A binder at this site on the VOC domain-containing protein has to meet two kinds of chemistry at once. Aromatic and aliphatic side chains on the target's strands offer nonpolar surface, while neighboring loops mix methionine and proline with glycines and charged groups. Covering nonpolar surface generally pays, but polar groups that lose their water need new partners.

Target sequence: MGITIHSSFLPHEDPDASLAFYRDVLGFEVRNDVGSGRMRWITVGPPEQPGTSVVLDPPAADPGVTDEEHRTITEMMAKGTYAMLLLATDDLDATFERLRLADADIVQEPAEQPYGVRDCAVRDPAGNLIRVQQRR

Starting nanobody (VHH) sequence: QVQLVESGGGMVQPGGSLRLSCAASGFTFSSDVMSWVRRAPGKGPEWVSTINHNGSIIDYADSVKGRFTISRDNAKNTLYLQMNSLKPEDTALYYCAKIDAGYIIPEQYWGQGTQVTVSS

Here is the predicted structure of the unmutated complex.
């Protein structure tokens, strides 16, 4: 097993709100926090996966992204069509209750799906689609 | 090697103005996010302002908003901070900082600082 996923990136809009969602609601640990204002990179990940992280980054941080492309990305984020993360949990009902009590933007309550899993979905504070499936 | 050299500090009276400069070398200045950070006597670092690579995104700390203006000249590899309506509480050592945008693990680099003293 030579290749592993080290990190992936998801945008934030309000970095404090995104940090609170991943740390306080999903229970991820904060592994790095660099920058200030909207130009902030926050690395989070589940405590049980110390080798794999999600970096919450400024939308269109790559200097190769034009101002017009940046506006398009921001519009897609607001619409909820830009990015997603698929998570797994051993207890979907407990995870969903935490999301509900935190007033998460619920897209789908827990349900059995035609593709053979039980899952739910919310949007994080930046509009990223966060799908959570029951493991096993 | 990354080098950031701040200049333009000095002593001014309350209500005065100063313009700080930060000369950058050893990296591609036009690709990176730049910030000003200050450290008052006996206090830890306080973020002042941040500007992205082309100036399209600019943020200020509430304590300086409306009085300070960050800018950059990518042709001259220079970051600026125009400070107007200075107050005694703006007295601090001002640092230029860079953040490597677009890299896997963003890091900050600091200059040596330039002293700003606001007093009667």
């Amino acid at each position: 097993m030579g290749i592993t996923i080290h990190s992936s990136f998801l945008p934030h809009e309000d970095p404090d709100a995104s940090l609170a969602f991943y740390r306080d609601v999903l229970g991820f640990e904060v592994r790095n926090d660099v920058g200030s204002g909207r130009m902030r990179w926050i690395t989070v990940g589940p405590p049980e996966q110390p080798g794999t992280s999600v970096v919450l980054d400024p939308p269109a941080a790559d200097p190769g992204v034009t101002d017009e492309e940046h506006r398009t990305i921001t519009e897609m984020m607001a619409k909820g069509t830009y990015a997603m993360l698929l998570l797994a949990t051993d207890d979907l009902d407990a995870t969903f209750e935490r999301l509900r009590l935190a007033d998460a933007d619920i897209v789908q309550e827990p349900a059995e799906q035609p593709y053979g899993v039980r899952d739910c979905a919310v949007r994080d504070p930046a509009g990223n689609l966060i799908r959570v499936q029951q493991r096993r | 090697q990354v080098q950031l050299v701040e200049s333009g500090g000095g002593m001014v009276q309350p209500g005065g103005s100063l313009r700080l400069s930060c000369a950058a070398s050893g990296f591609t200045f036009s690709s990176d996010v730049m910030s000003w950070v200050r450290r008052a006597p006996g206090k830890g670092p306080e973020w002042v302002s941040t500007i992205n690579h082309n100036g399209s995104i600019i943020d200020y700390a509430d304590s300086v908003k409306g009085r300070f203006t960050i800018s950059r000249d990518n042709a001259k590899n220079t970051l600026y901070l125009q400070m107007n309506s200075l107050k005694p509480e703006d007295t601090a050592l001002y640092y230029c900082a860079k953040i490597d945008a677009g890299y896997i693990i963003p890091e900050q680099y600091w200059g040596q600082g330039t002293q700003v003293t606001v007093s009667s």

All structures here are modelled, and all effects on binding are predicted from them rather than measured. Numbering is sequential along each chain, with no antibody scheme. Target residues are labeled as such, and the rest belong to the nanobody.

At the start, V33, T50, N52 and I57 gather around target M39, D59 forms a salt bridge with target R38, and CDR3 covers target W41. Each design mutates the running best, initially this starting sequence.

## Design 1: CDR2 and CDR3 together

The variant with N52→Q, D59→Y and A101→M is predicted to be strongly affinity-lowering. The original residues contact target M39, R38 and W41, respectively. Every replacement is larger, and tyrosine lacks the charge needed for the salt bridge. Crowding or lost charge pairing could be responsible, but the variant has no reliable pose and no mutation is isolated. The starting sequence stays.

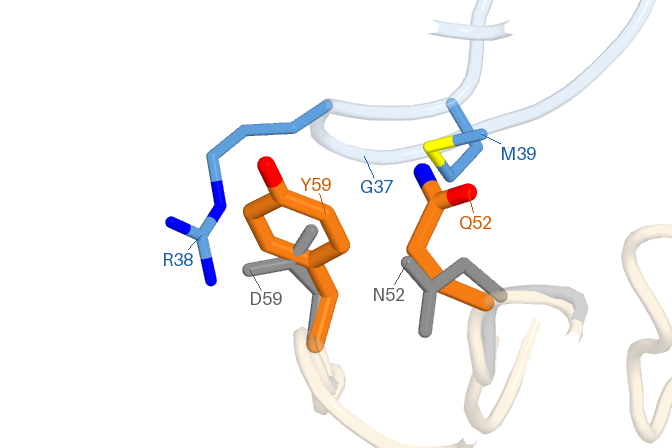
D59→Y and N52→Q are laid onto the earlier pose near target G37, R38 and M39, with old side chains gray, new ones orange and target residues blue. Only one of the repeated predictions is pictured each time, with dashes for its possible hydrogen bonds; only those that persist from model to model count as bonds in the text.

## Design 2: An aromatic ring at 107

The mutation is E107→F, and predicted affinity for the target worsens sharply. In CDR3, E107 only grazes target V34. A phenylalanine might seem a natural neighbor for valine, yet the variant cannot be placed with confidence and is dropped. The contacts do not explain so large a loss.

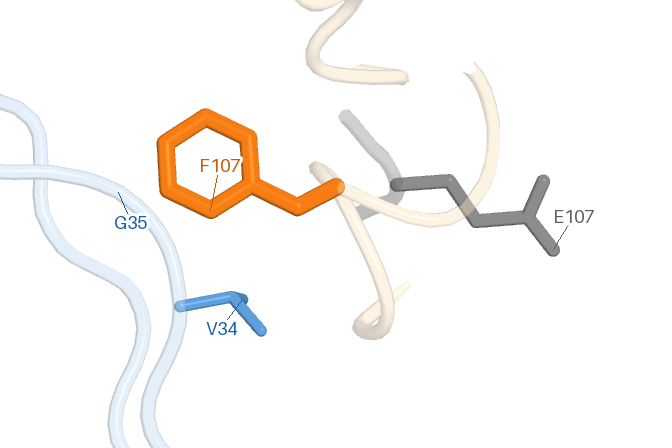
E107→F is shown with target V34 and G35.

## Design 3: Proline in CDR2

T50→P seems to help predicted binding greatly. Both residues rest against target M39, but proline has a nonpolar ring and restricts the backbone, which may suit the methionine better than threonine's hydroxyl does. Framework W47 moves its contact from target G37 to G35, I99 takes over target V34 from P106, and I57 leaves target H70. P50 enters the running best.

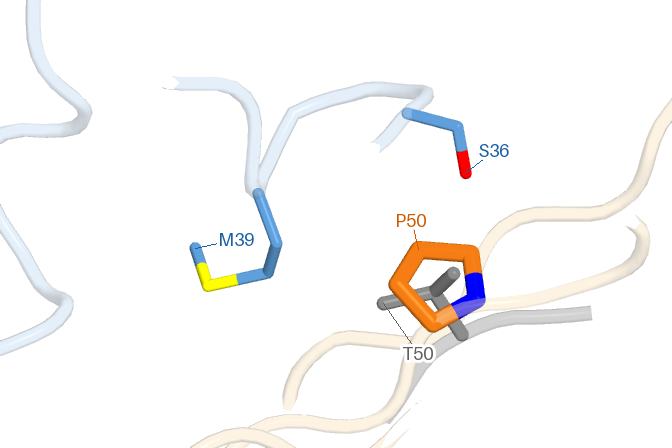
T50→P is shown with target S36 and M39.

## Design 4: Leucine at 52

Variant N52→L is computed to lower affinity severely. In CDR2, N52 lies against target M39, whereas the leucine variant finds no dependable pose. The amide's shape or polarity may support the loop, so a nonpolar neighbor does not automatically call for a nonpolar residue. N52 stays.

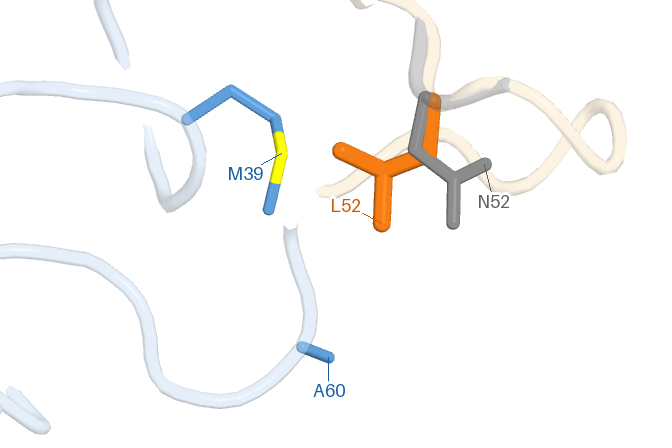
N52→L is laid onto the earlier pose near target M39 and A60.

## Design 5: An amide at 57

With I57→N, predicted affinity worsens. This CDR2 isoleucine spans target R38 and M39, while asparagine reaches only the methionine. Target R38 also loses its hydrogen bond to the I58 backbone and its salt bridge with D59. Isoleucine plausibly braces the arginine in position for those partners, and it is retained.

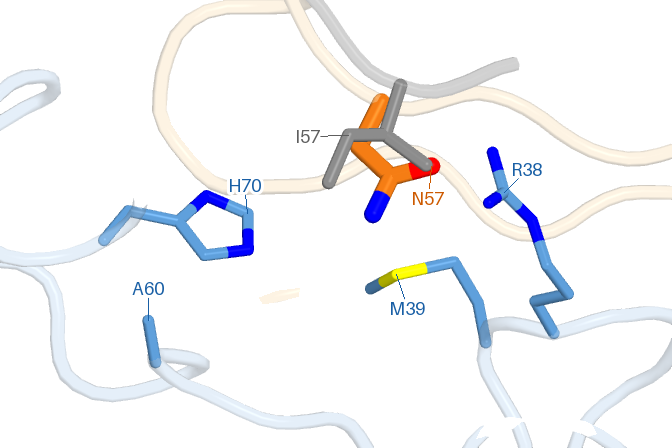
I57→N is shown with target R38, M39, A60 and H70.

## Design 6: Positions 53, 102 and 104

Together, H53→Y, G102→D and I104→M seem to hurt predicted binding. Y53 keeps histidine's contact with target P63 and adds hydrogen bonds to the backbone of target D62 and V65. However, D102 puts a negative charge near target D62, where glycine has no steady contact. M104, like isoleucine, only skims the surface. Repulsion may outweigh the new bonds, though the effects cannot be separated. None is kept.

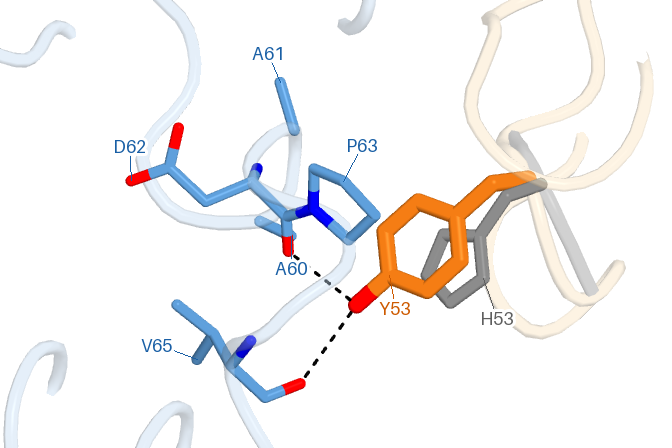
H53→Y is shown with target A60, A61, D62, P63 and V65.

## Design 7: Positions 50, 52 and 103

The combination P50→H, N52→L and Y103→M is modelled as strongly affinity-lowering. Beforehand, P50 and N52 both meet target M39, and Y103 brushes target F9 and D62. Afterward, no trustworthy pose emerges. Design 4 suggests that leucine alone could account for the drop, leaving the other mutations hard to judge. The running best is unchanged.

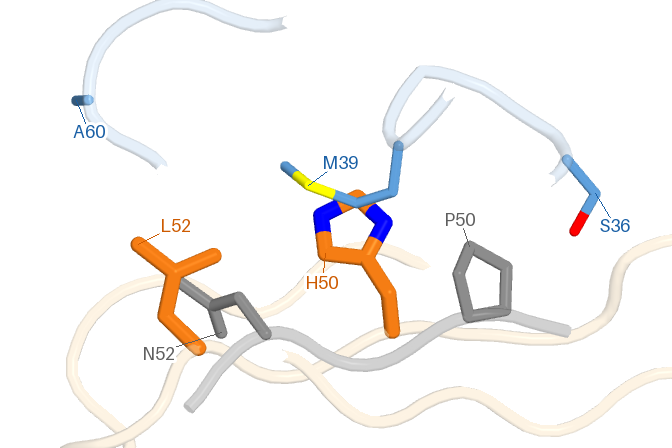
P50→H and N52→L are shown with target S36, M39 and A60.

## Design 8: Smaller side chains

The mutations are D59→S, I99→V and Y103→A, and expected affinity falls steeply. Serine cannot reproduce the salt bridge to target R38, valine shortens a side chain lying on target V34 and W41, and alanine removes a ring at the interface's edge. Any could contribute, but the pose is too uncertain to tell. All are discarded.

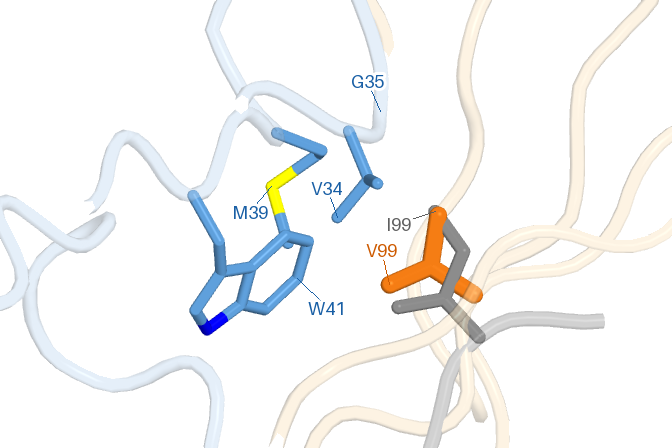
I99→V is shown with target V34, G35, M39 and W41.

## Design 9: Valine at 102

G102→V appears to help binding in the prediction. Where the CDR3 glycine has no lasting contact, valine settles against target A61 and D62, and P106 regains target V34. Unlike the aspartate in design 6, valine adds surface without adding negative charge, which probably suits this acidic spot. V102 joins P50 in the running best.

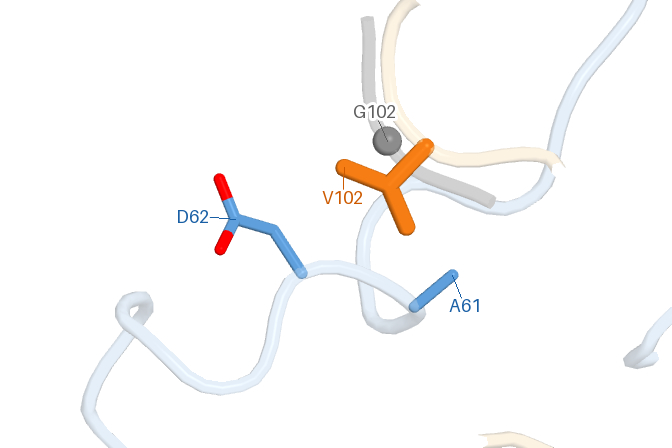
G102→V is shown with target A61 and D62.

## Design 10: Revisiting position 50

The reversion P50→T is predicted to be strongly affinity-lowering. Threonine still touches target M39, but contact with target G35 passes from W47 to I99. Mirroring design 3, this suggests that proline matters through the local geometry it sets, even when its direct partner is the same. P50 stays.

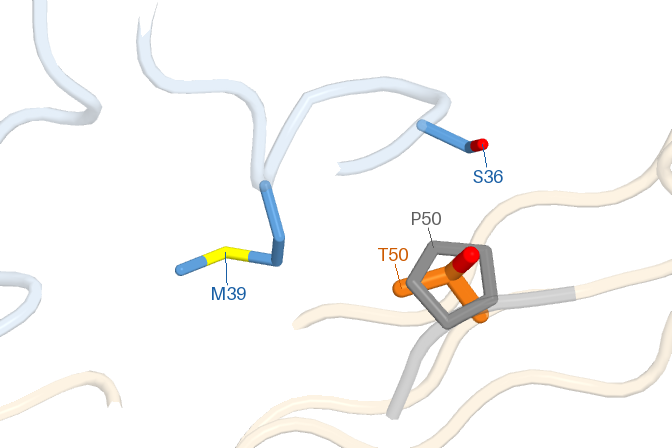
P50→T is shown with target S36 and M39.

## Design 11: Size and polarity in CDR3

With A101→F, V102→N and P106→D, computed affinity worsens greatly. Phenylalanine only grazes target W41, which alanine fits closely. N102 gives up target A61 and D62, and D106 loses proline's contacts with target V34 and W41. The pose shifts, and N52 parts from target M39. Extra bulk and polarity likely fit this surface poorly, although the blame cannot be divided. The set is dropped.

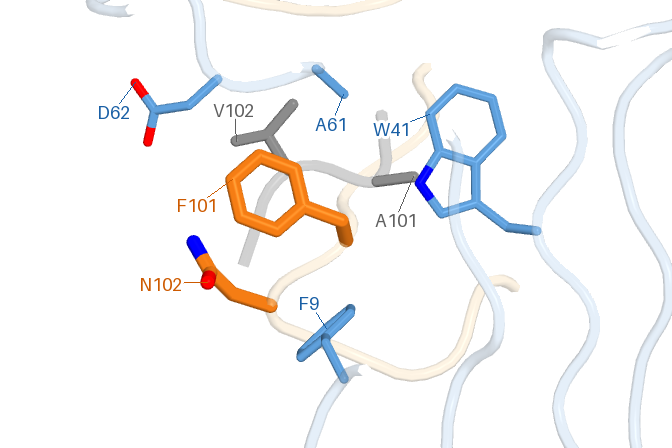
A101→F and V102→N are shown with target F9, W41, A61 and D62.

## Design 12: Serine at 57

I57→S seems to hurt predicted binding badly. Like asparagine, serine keeps target M39 but releases target R38, whose bonds to I58 and salt bridge with D59 again disappear. N52 also loses target M39. This supports a bracing role for I57, which remains in place.

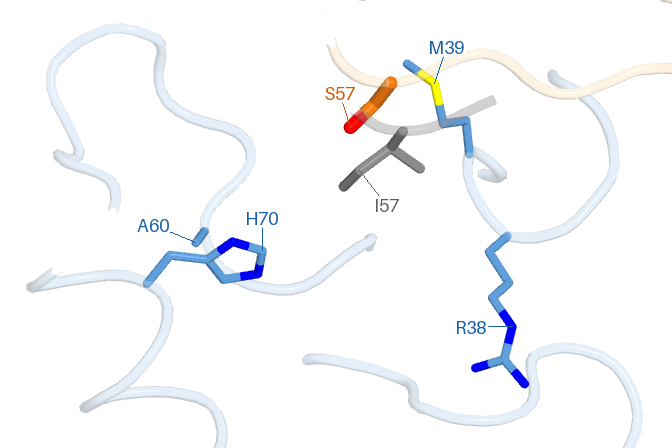
I57→S is shown with target R38, M39, A60 and H70.

## Design 13: CDR1 and CDR3 together

The variant carrying S31→D, I104→P and I105→E is predicted to be affinity-enhancing. D31 sits against target P63, which serine scarcely reaches. P104 trades a faint contact with target F9 for packing against target V34 and W41, a plausible match for its nonpolar ring. At 105, packing against target H6 gives way to a hydrogen bond with target N32.

There are losses too: V102 leaves target A61 and D62, and P106 exchanges target W41 for target N32. The gain belongs to the set, and all three mutations enter the running best.

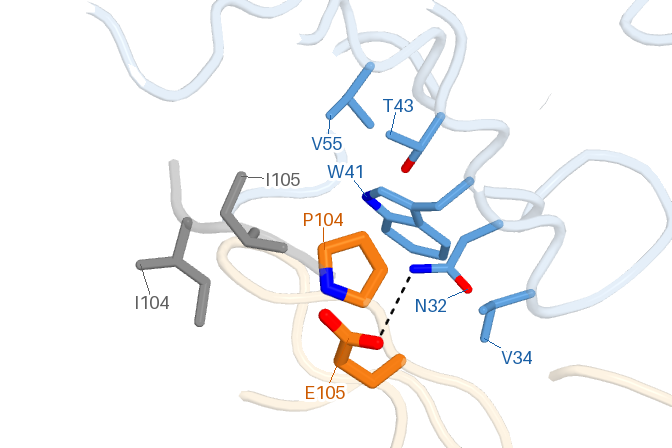
I104→P and I105→E are shown near target N32, V34, W41, T43 and V55, with the old binder laid onto the new pose.

## Design 14: Two reversions and an arginine

The mutations are D31→S, V102→R and P104→I, and predicted affinity drops sharply. Serine loosens the contact with target P63, and arginine, like the valine it replaces, hardly meets the target. I104 turns to target F9 instead of target V34 and W41. E105 is still present but loses its bond to target N32, and the A101 backbone loses its bond to target W41. Proline may shape the loop for both bonds, though the accompanying mutations cloud that inference. The running best stands.

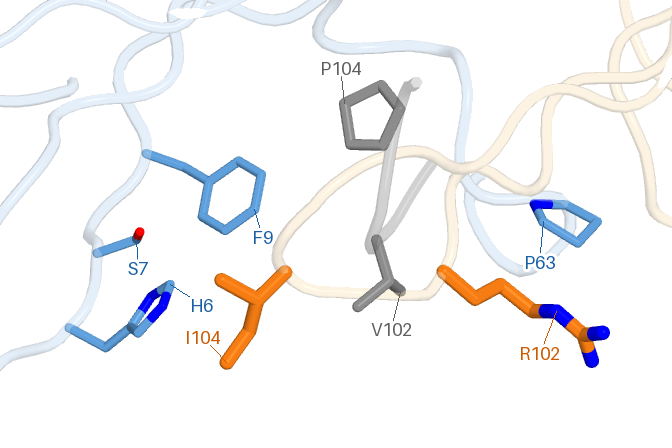
P104→I and V102→R are shown near target H6, S7, F9 and P63, with the old binder laid onto the new pose.

## Design 15: Positions 53, 57 and 99

Together, H53→Y, I57→R and I99→T seem to hurt modelled binding severely. Y53 keeps target P63, and R57 gains hydrogen bonds to the backbone of target P59 and A60. Yet target R38 again loses its packing partner at 57, its I58 hydrogen bond and its D59 salt bridge. T99 retains target W41, but both it and P104 lose target V34. The new bonds apparently cannot repay these losses, and the set is dropped.

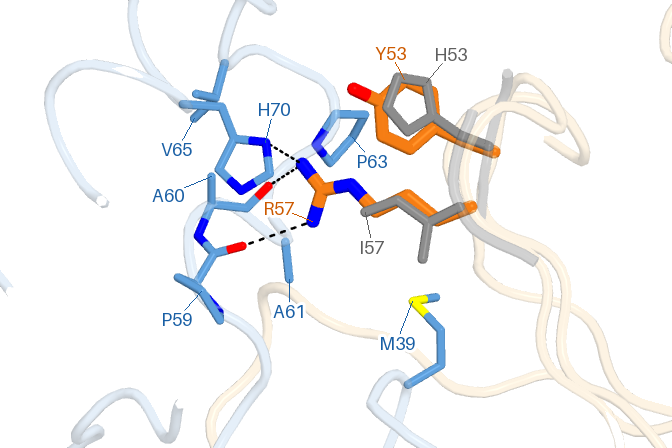
I57→R and H53→Y are shown with target M39, P59, A60, P63 and H70.

## What the predictions favor

The overall best is design 13, which carries S31→D, T50→P, G102→V, I104→P and I105→E. Its interface is confidently modelled, and it is predicted to bind far better than the start.

Final sequence: QVQLVESGGGMVQPGGSLRLSCAASGFTFSDDVMSWVRRAPGKGPEWVSPINHNGSIIDYADSVKGRFTISRDNAKNTLYLQMNSLKPEDTALYYCAKIDAVYPEPEQYWGQGTQVTVSS

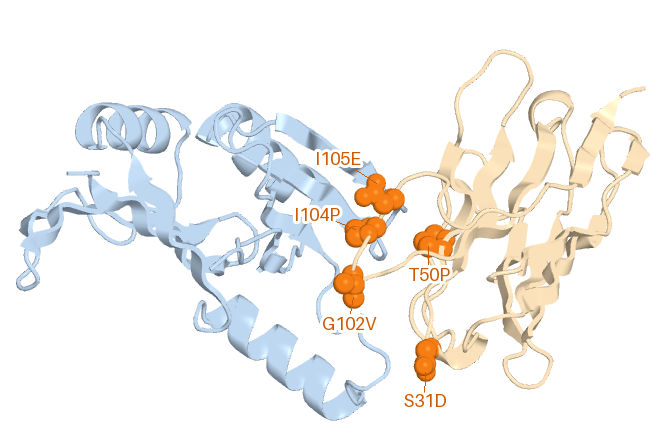
The whole final complex has the target in pale blue and the binder in pale orange, with side chains that differ from the start as orange spheres.

In CDR2, the predictions favor proline at 50 and asparagine at 52 against target M39. Target R38 is best served by nonpolar I57, the I58 backbone and acidic D59 acting together. On either side, aromatic W47 covers target V34 to S36, while D31 and H53 meet target P63.

In CDR3, they favor nonpolar residues of modest size, I99, A101, P104 and P106, over the patch formed by target V34 and W41, with a hydrogen-bond acceptor at 105 for target N32. These preferences rest on grouped mutations and are less certain. Valine is favored over glycine at 102 on its own, although its contacts later fade.

The predictions argue against small polar residues at 57, leucine at 52, threonine at 50 and phenylalanine at 107. More tentatively, they disfavor bulk at 101, losing the charge at 59, placing an acid beside target D62, and gaining hydrogen bonds at the expense of the network around target R38.